The starting design is a 72-residue minibinder whose two helices lie against a mostly helical face of a phospholipase from Nonomuraea aridisoli. Every structure here is computed, and any effect on binding is a prediction, not a measurement.

Target: MTACAPSTAAVASVASAVVESGHPSVAAVSSVRVVTMEQKLAALAVLTQPTTAGATTWRAAWERRASLTEFGFDWSSDLCSGAMDMPLTFDFRMPCRRHDFGYRNYRSVGRFAEHKARVDNAFLFDMRTVCARVKGVREATCRGIAWSYYQAVRRFGSLARNQDTARVPGV

Starting binder: GFDEFLDRLEEKLDREFDEKFGPYQKKFEELLEAGDEKGAREIKRKKIFNNIPMYPKAFAANYEPFLEEERR

Predicted complex (target, then binder):
Amino acid sequence: MTACAPSTAAVASVASAVVESGHPSVAAVSSVRVVTMEQKLAALAVLTQPTTAGATTWRAAWERRASLTEFGFDWSSDLCSGAMDMPLTFDFRMPCRRHDFGYRNYRSVGRFAEHKARVDNAFLFDMRTVCARVKGVREATCRGIAWSYYQAVRRFGSLARNQDTARVPGV
Amino acid sequence: GFDEFLDRLEEKLDREFDEKFGPYQKKFEELLEAGDEKGAREIKRKKIFNNIPMYPKAFAANYEPFLEEERR
């Protein structure tokens, strides 16, 4: 069973914030609104889904990140961390940025262990979306590289041994 | 079919990943148990992530002929 999908209210809240950040005259002065932790976690859930909607919503937010400030997100990224950003010309830069976003922001709110697996799955989803742009041998090559990157983050993406890639006990 | 090949490819990559990175995984875990977060991060970047690109080149050499046979 996949993790629960974000609520309709959470989806609408993130979409509304993204639209407002792009509207110049409303960029008003709005007092810097500090959302609650609950609201921030709901937005993180929307932005880290292993789905087209999650990736598309995240990309829109990333493009407007300079003015999307109410959630206090960390948008920094070292791209693919030492692995190649564009192995054999397959462009994994945006997948790596979204993965960094999930890791850094869930660490910031103290919920990393709980959400790491879904964030890693979104990374694989995003890389496979890149791979789907080519056919045949090139697609298979891309999928193999993506799988290797995914396994690397599954095993080495946390600095806490017992919190990383926790499998469901009993399997 | 092509989907079956992709499944077999992933299984093969898991085995090769374990063989290539097993010693570094053990060292990484030892550093974490010792509380050496900086050392663990360095092994991860320098010995694991820095070496993944070697898979694309070796992968193409090992798997492209297989893909051509499966398409026939």
């Amino acid at each position: 069973m996949t993790a629960c999908a974000p609520s309709t209210a959470a989806v609408a809240s993130v979409a509304s914030a993204v639209v407002e950040s792009g509207h110049p005259s409303v960029a008003a002065v709005s007092s810097v609104r500090v959302v609650t932790m609950e609201q921030k976690l709901a937005a993180l859930a929307v932005l880290t889904q292993p789905t087209t909607a999650g990736a598309t919503t995240w990309r829109a937010a990333w493009e407007r990140r300079a003015s999307l400030t109410e959630f206090g997100f960390d948008w920094s990224s070292d791209l693919c961390s030492g692995a190649m950003d564009m192995p054999l010309t397959f462009d994994f830069r945006m997948p790596c940025r979204r993965h960094d976003f999930g890791y850094r922001n869930y660490r910031s709110v103290g919920r990393f262990a709980e959400h790491k697996a879904r964030v890693d799955n979104a990374f694989l989803f995003d890389m496979r979306t890149v791979c789907a742009r080519v056919k045949g041998v090139r697609e298979a090559t891309c999928r193999g590289i993506a799988w290797s990157y995914y396994q690397a983050v599954r095993r080495f993406g946390s600095l806490a041994r017992n919190q990383d890639t926790a499998r469901v006990p009993g399997v | 079919g092509f989907d079956e090949f992709l499944d077999r490819l992933e299984e093969k990559l898991d085995r090769e990943f374990d063989e290539k990175f097993g010693p570094y995984q053990k060292k990484f875990e030892e550093l974490l148990e010792a509380g050496d977060e900086k050392g663990a991060r360095e092994i991860k970047r320098k010995k694991i992530f820095n070496n993944i690109p070697m898979y694309p080149k070796a992968f193409a050499a090992n798997y492209e002929p297989f893909l051509e046979e499966e398409r026939r």

Binder helix 1 runs along the target from E139 to F156, setting acidic side chains against R128 and R155. Helix 2 lies alongside and also reaches target D78 and S81. Below, residues numbered up to 72 are the binder's and higher numbers are the target's. Each step is compared with the incumbent, the best design so far.

The first step swaps F to L at position 17 and Q to E at position 25, both in helix 1. F17 rests against Q151, A152, R155 and F156, and Q25 against F156. The variant ranks far worse, with no reliable pose. Leucine may cover this patch poorly, but either swap could be responsible.

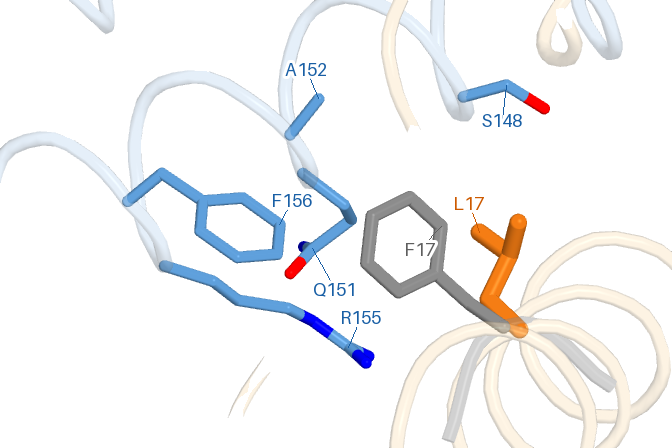
F to L at position 17 near target Q151, A152, R155 and F156, with the old side chain gray, the new one orange and target residues blue. Here and below, any dashes link polar atoms that lie close in one sampled model; the text follows the consensus of the predictions, so the two can differ.

Next is E to Y at position 37, in helix 2, where the glutamate only grazes L159. This is predicted to impair binding. Y37 lies against Q163 and hydrogen bonds to it, while F17 loses Q151, so a gain at the edge may cost packing nearer the center.

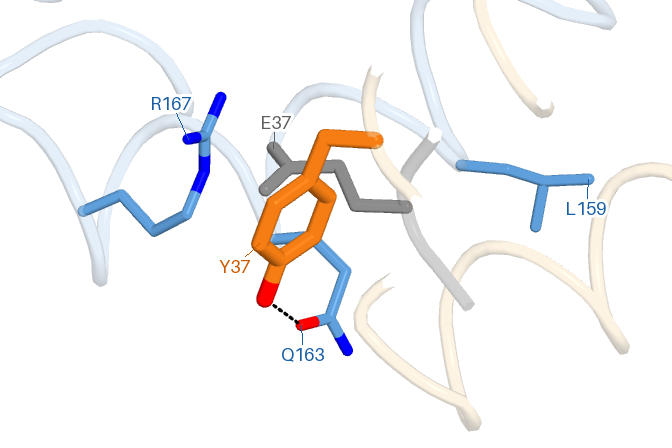
E to Y at position 37, with target L159, Q163 and R167.

R to L at position 45 replaces a helix 2 arginine that pairs with D78 and leans on S81. It scores below the incumbent. L45 finds no lasting contact and L13 leaves W147. Leucine likely lacks the reach and charge for this polar spot.

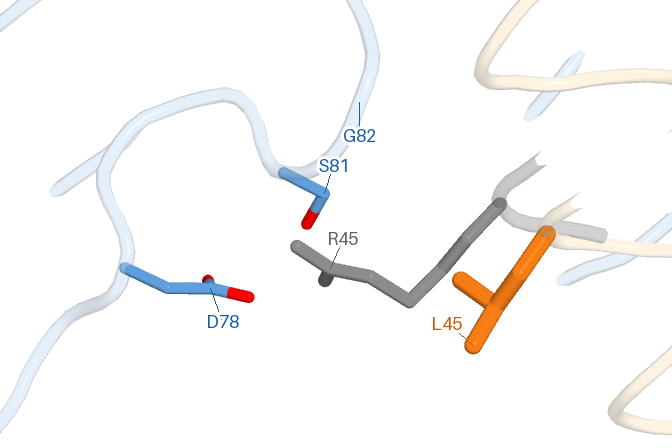
R to L at position 45, with target D78, S81 and G82.

Three swaps follow together: L to Y at position 6, E to Y at position 37 and K to R at position 44. L6 sits on A140 and R143, E37 skims L159, and K44 lies on F156 and hydrogen bonds to its backbone. The trio ranks better and becomes the incumbent.

In a shifted pose, Y6 hydrogen bonds to the A140 backbone, Y37 meets L159 and Q163, and R44 pairs with D164. E10 gains a salt bridge to R143, and D14 to R154 and R155, although L13 loosens. The added charge pairing plausibly helps, but no single swap can take the credit, and Y37 ranked worse alone.

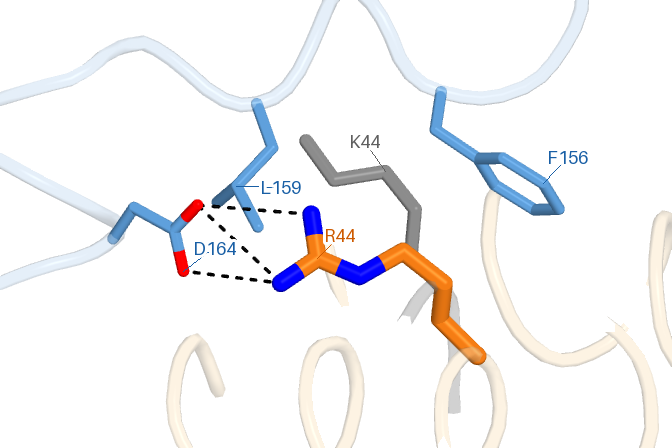
K to R at position 44, with target F156, L159 and D164, the old binder laid onto the new pose.

Then come Y to K at position 6, F to K at position 59 and Y to S at position 63. These rings cover A140 and its surroundings, with F59 in helix 2 spanning R143, G144 and W147, and Y63 reaching G136 and V137. The result scores far below the incumbent. The pose moves, K59 and S63 lose touch, and K6 sits near R143. Lost packing and charge repulsion probably both contribute.

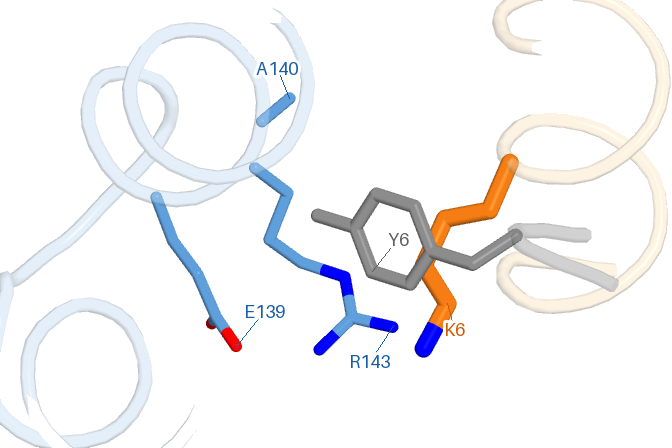
Y to K at position 6, with target E139, A140 and R143.

Another step combines E to K at position 10, L to H at position 32 and F to Y at position 59. E10 bridges R128 and R143, L32 touches S158 and L159, and F59 covers the G144 patch. Predicted binding is heavily impaired, and no dependable pose emerges. Reversing a charge between arginines is a likely cause, though it is not isolated.

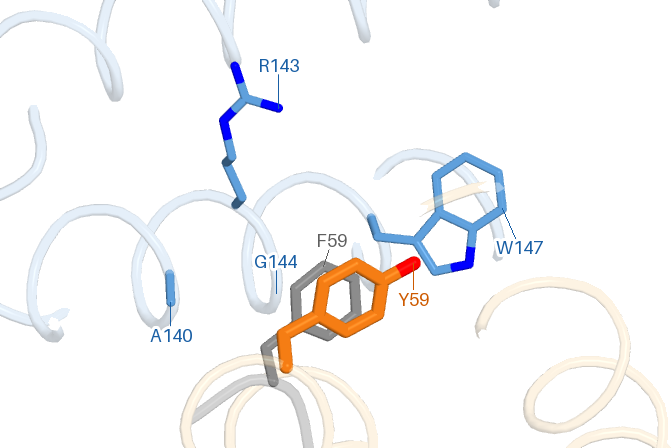
F to Y at position 59, with target A140, R143, G144 and W147.

The next variant has L to R at position 13, I to L at position 48 and F to E at position 59. L13 brushes W147, I48 rests on F156, and F59 lies over G144. It ranks far worse and cannot be placed confidently. Burying charges near W147 could be costly.

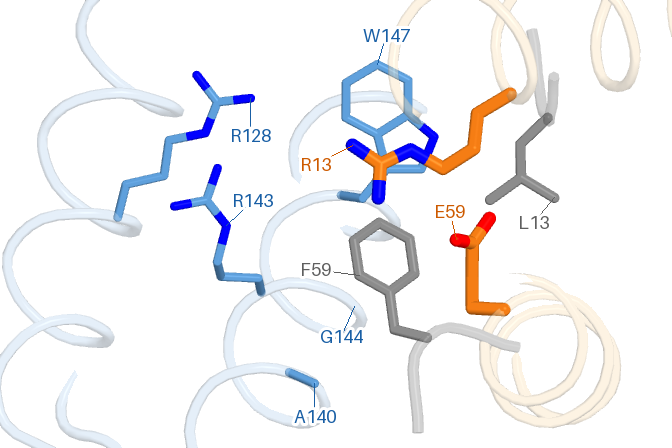
F to E at position 59 and L to R at position 13, laid onto the earlier pose, with target R128, A140, R143, G144 and W147.

Now take D to E at position 18, P to K at position 56 and F to I at position 59. D18 pairs with R155, while P56 sits on G144 and I145 beside F59. This scores far lower, with an uncertain pose. Glycine leaves a shallow surface that may suit compact or flat rings better than these replacements.

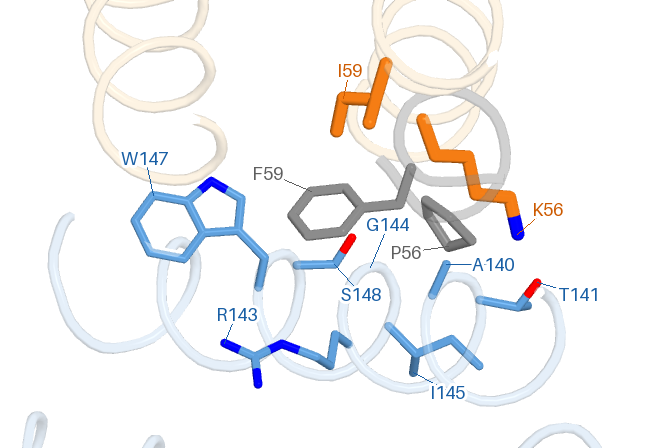
P to K at position 56 and F to I at position 59, laid onto the earlier pose, with target A140, T141, R143, G144, I145, W147 and S148.

E to K at position 10 is tried with F to W at position 17, replacing the partner of R128 and R143 and a ring lying on R155. The pair is predicted to impair binding severely. W17 adds contact with F156, but K10 loses the salt bridges and faces R128, making repulsion the likelier explanation.

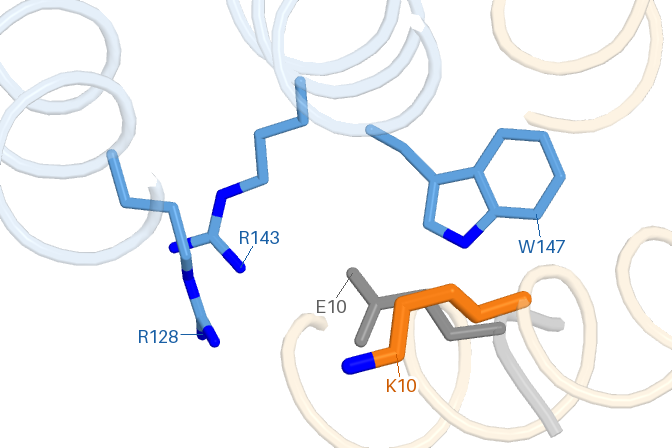
E to K at position 10, with target R128, R143 and W147.

The following step makes Y to L at position 6, R to M at position 44 and I to F at position 52. Y6 bonds to the A140 backbone, R44 pairs with D164, and I52 touches S148. It ranks far worse. L6 and M44 keep their packing and F52 spreads onto Q151 and A152, but the polar links from Y6, R44, Y37 and R41 disappear. Extra nonpolar contact apparently does not compensate.

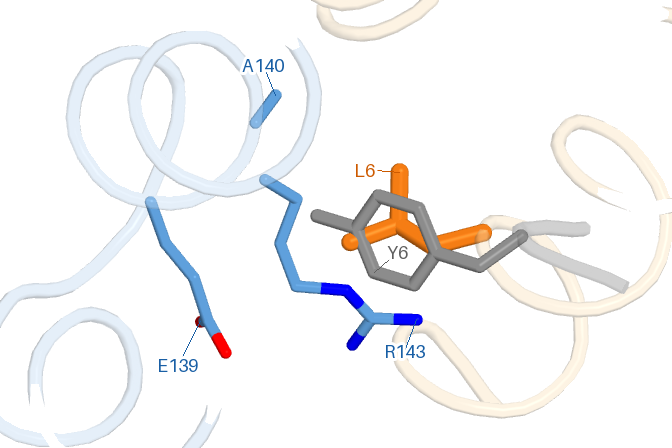
Y to L at position 6, with target E139, A140 and R143.

Q to E at position 25 is then tested alone, at a glutamine that now hydrogen bonds to the R155 backbone. It scores far below the incumbent. E25 gains a salt bridge to R155, but glutamate cannot donate that hydrogen bond, and L32, Y37 and R41 lose contacts. That end of the interface may loosen as a result.

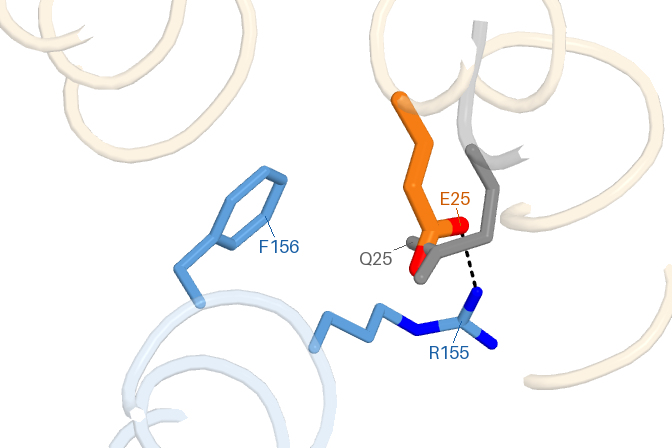
Q to E at position 25, with target R155 and F156.

Next come Y to W at position 6, which lies on A140 and R143, and P to L at position 56, which covers G144 and I145. The ranking is far worse. W6 reaches E139 but lacks the backbone hydrogen bond, L56 loses G144, and the pose shifts. The added bulk may keep the helices from seating closely.

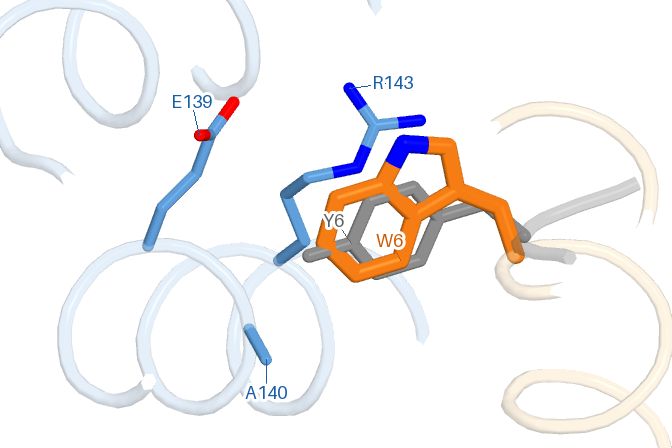
Y to W at position 6, with target E139, A140 and R143.

F to R at position 17 and F to T at position 59 replace the rings on R155 and the G144 patch. Predicted binding falls sharply, with no trustworthy pose. Lost aromatic packing and an arginine beside R155 are both plausible causes.

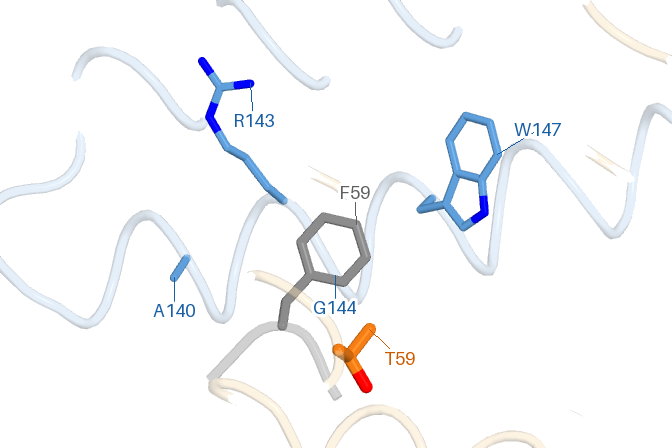
F to T at position 59, with target A140, R143, G144 and W147.

P to F at position 56 and F to A at position 59 move the phenyl ring between neighbors that both cover G144. The variant ranks worse. F56 holds G144 and I145, but A59 makes no lasting contact, and the shifted pose breaks salt bridges to R143, R154 and R155. The relocated ring seems an incomplete substitute.

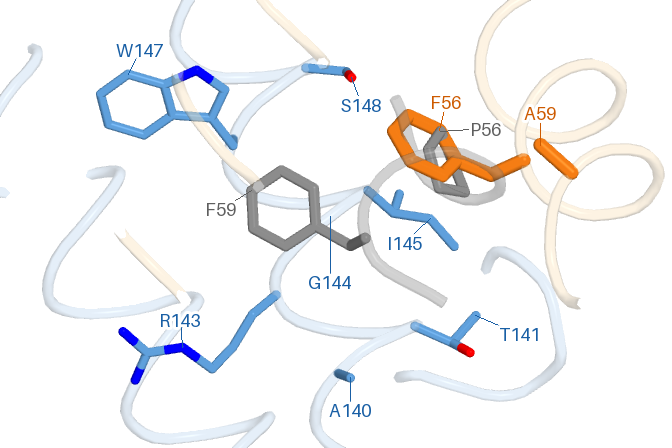
P to F at position 56 and F to A at position 59, with target A140, T141, R143, G144, I145, W147 and S148.

Consider D to E at position 14 with I to L at position 52. D14 contacts W147 and Q151 and bridges R154 and R155, while I52 rests on S148. This is predicted to improve binding, and both swaps carry forward. E14 keeps the salt bridges, L52 keeps S148, and Q25 gains F156, though Y37 loses Q163. The contacts do not clearly explain the gain, but both new residues generally suit helices better.

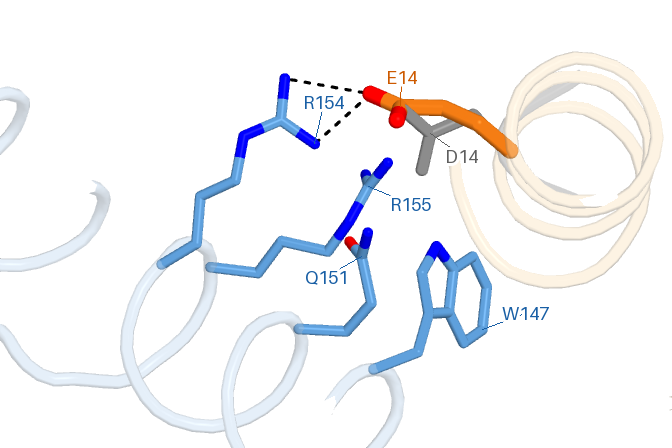
D to E at position 14, with target W147, Q151, R154 and R155.

F to I at position 21 changes a helix 1 residue with no persistent target contact. It scores far lower. I21 reaches F156, but the pose moves, separating E14 from R154, L52 from S148 and Y55 from W147. F21 may support the binder's own shape.

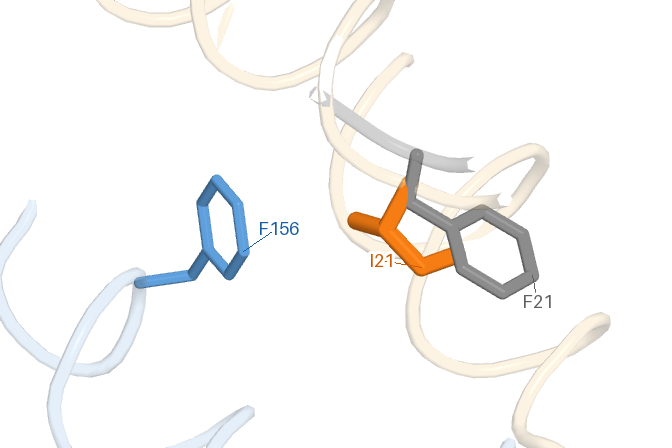
F to I at position 21, with target F156, the old binder laid onto the new pose.

E to H at position 29 alters another helix 1 residue that has no stable target partner. It ranks better and takes over as incumbent. H29 hydrogen bonds to the R155 backbone, while Y55 loses S148. Histidine can donate to a carbonyl where glutamate cannot, which probably explains the gain.

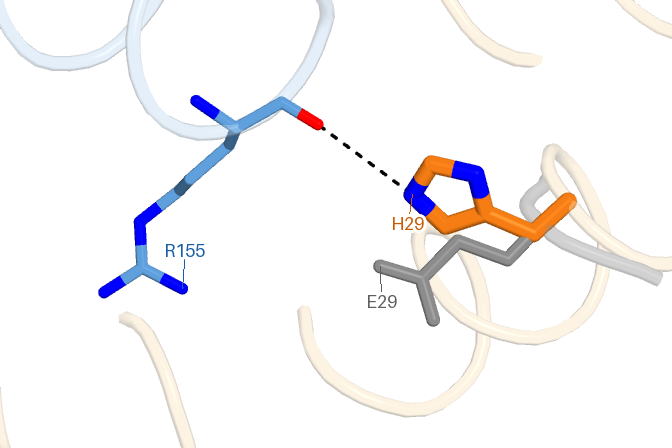
E to H at position 29, with target R155.

Q to E at position 25 comes up again, with the glutamine now hydrogen bonding to R155 and lying against it and F156. The variant scores about level with the incumbent, which stays. E25 keeps the packing and forms a salt bridge to R155. With H29 holding the backbone, Q25 may be easier to replace than before.

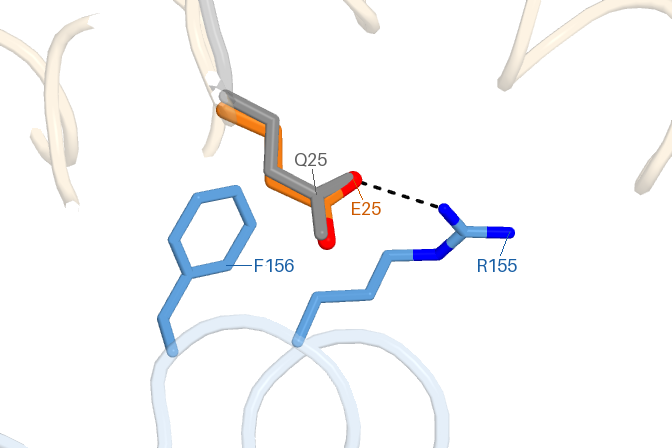
Q to E at position 25, with target R155 and F156.

The best design overall carries Y6, E14, H29, Y37, R44 and L52. It ranks far better than the start, with a confidently predicted interface, although the Y6 hydrogen bond, the Y37 contacts and the R44 salt bridge do not persist in it.

Final binder: GFDEFYDRLEEKLEREFDEKFGPYQKKFHELLEAGDYKGAREIRRKKIFNNLPMYPKAFAANYEPFLEEERR

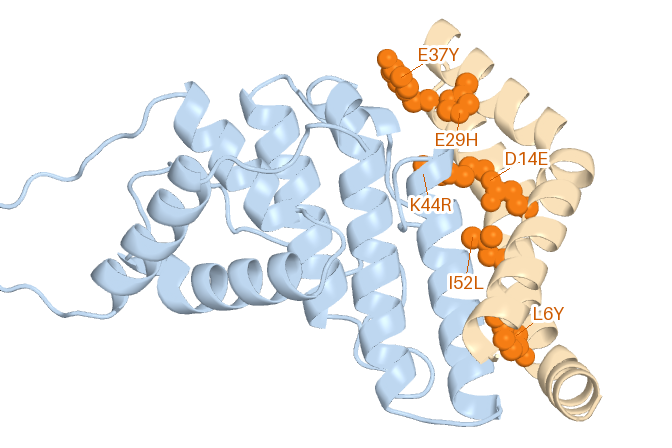
The whole final complex, with the target pale blue, the binder pale orange and side chains that differ from the start as orange spheres.

For this target, the predictions favor acidic side chains along helix 1: positions 3, 7 and 10 facing R143 and R128, position 14 facing R154 and R155, and position 18 facing R155. They favor close nonpolar cover from V137 to S148, supplied by F2, Y6, L13, L52, Y55, P56, F59 and Y63. F17 lies on R155, F28, R44 and I48 surround F156, and a donor such as H29 suits the R155 backbone.

They disfavor positive charge near the target's arginines, isoleucine at 21 and leucine at 45. Glutamate at 25 is neutral at best. Every variant lacking F59 ranks worse, though each carries other swaps too. A new contact is not enough in itself, since several variants gain one and still score lower as other contacts give way.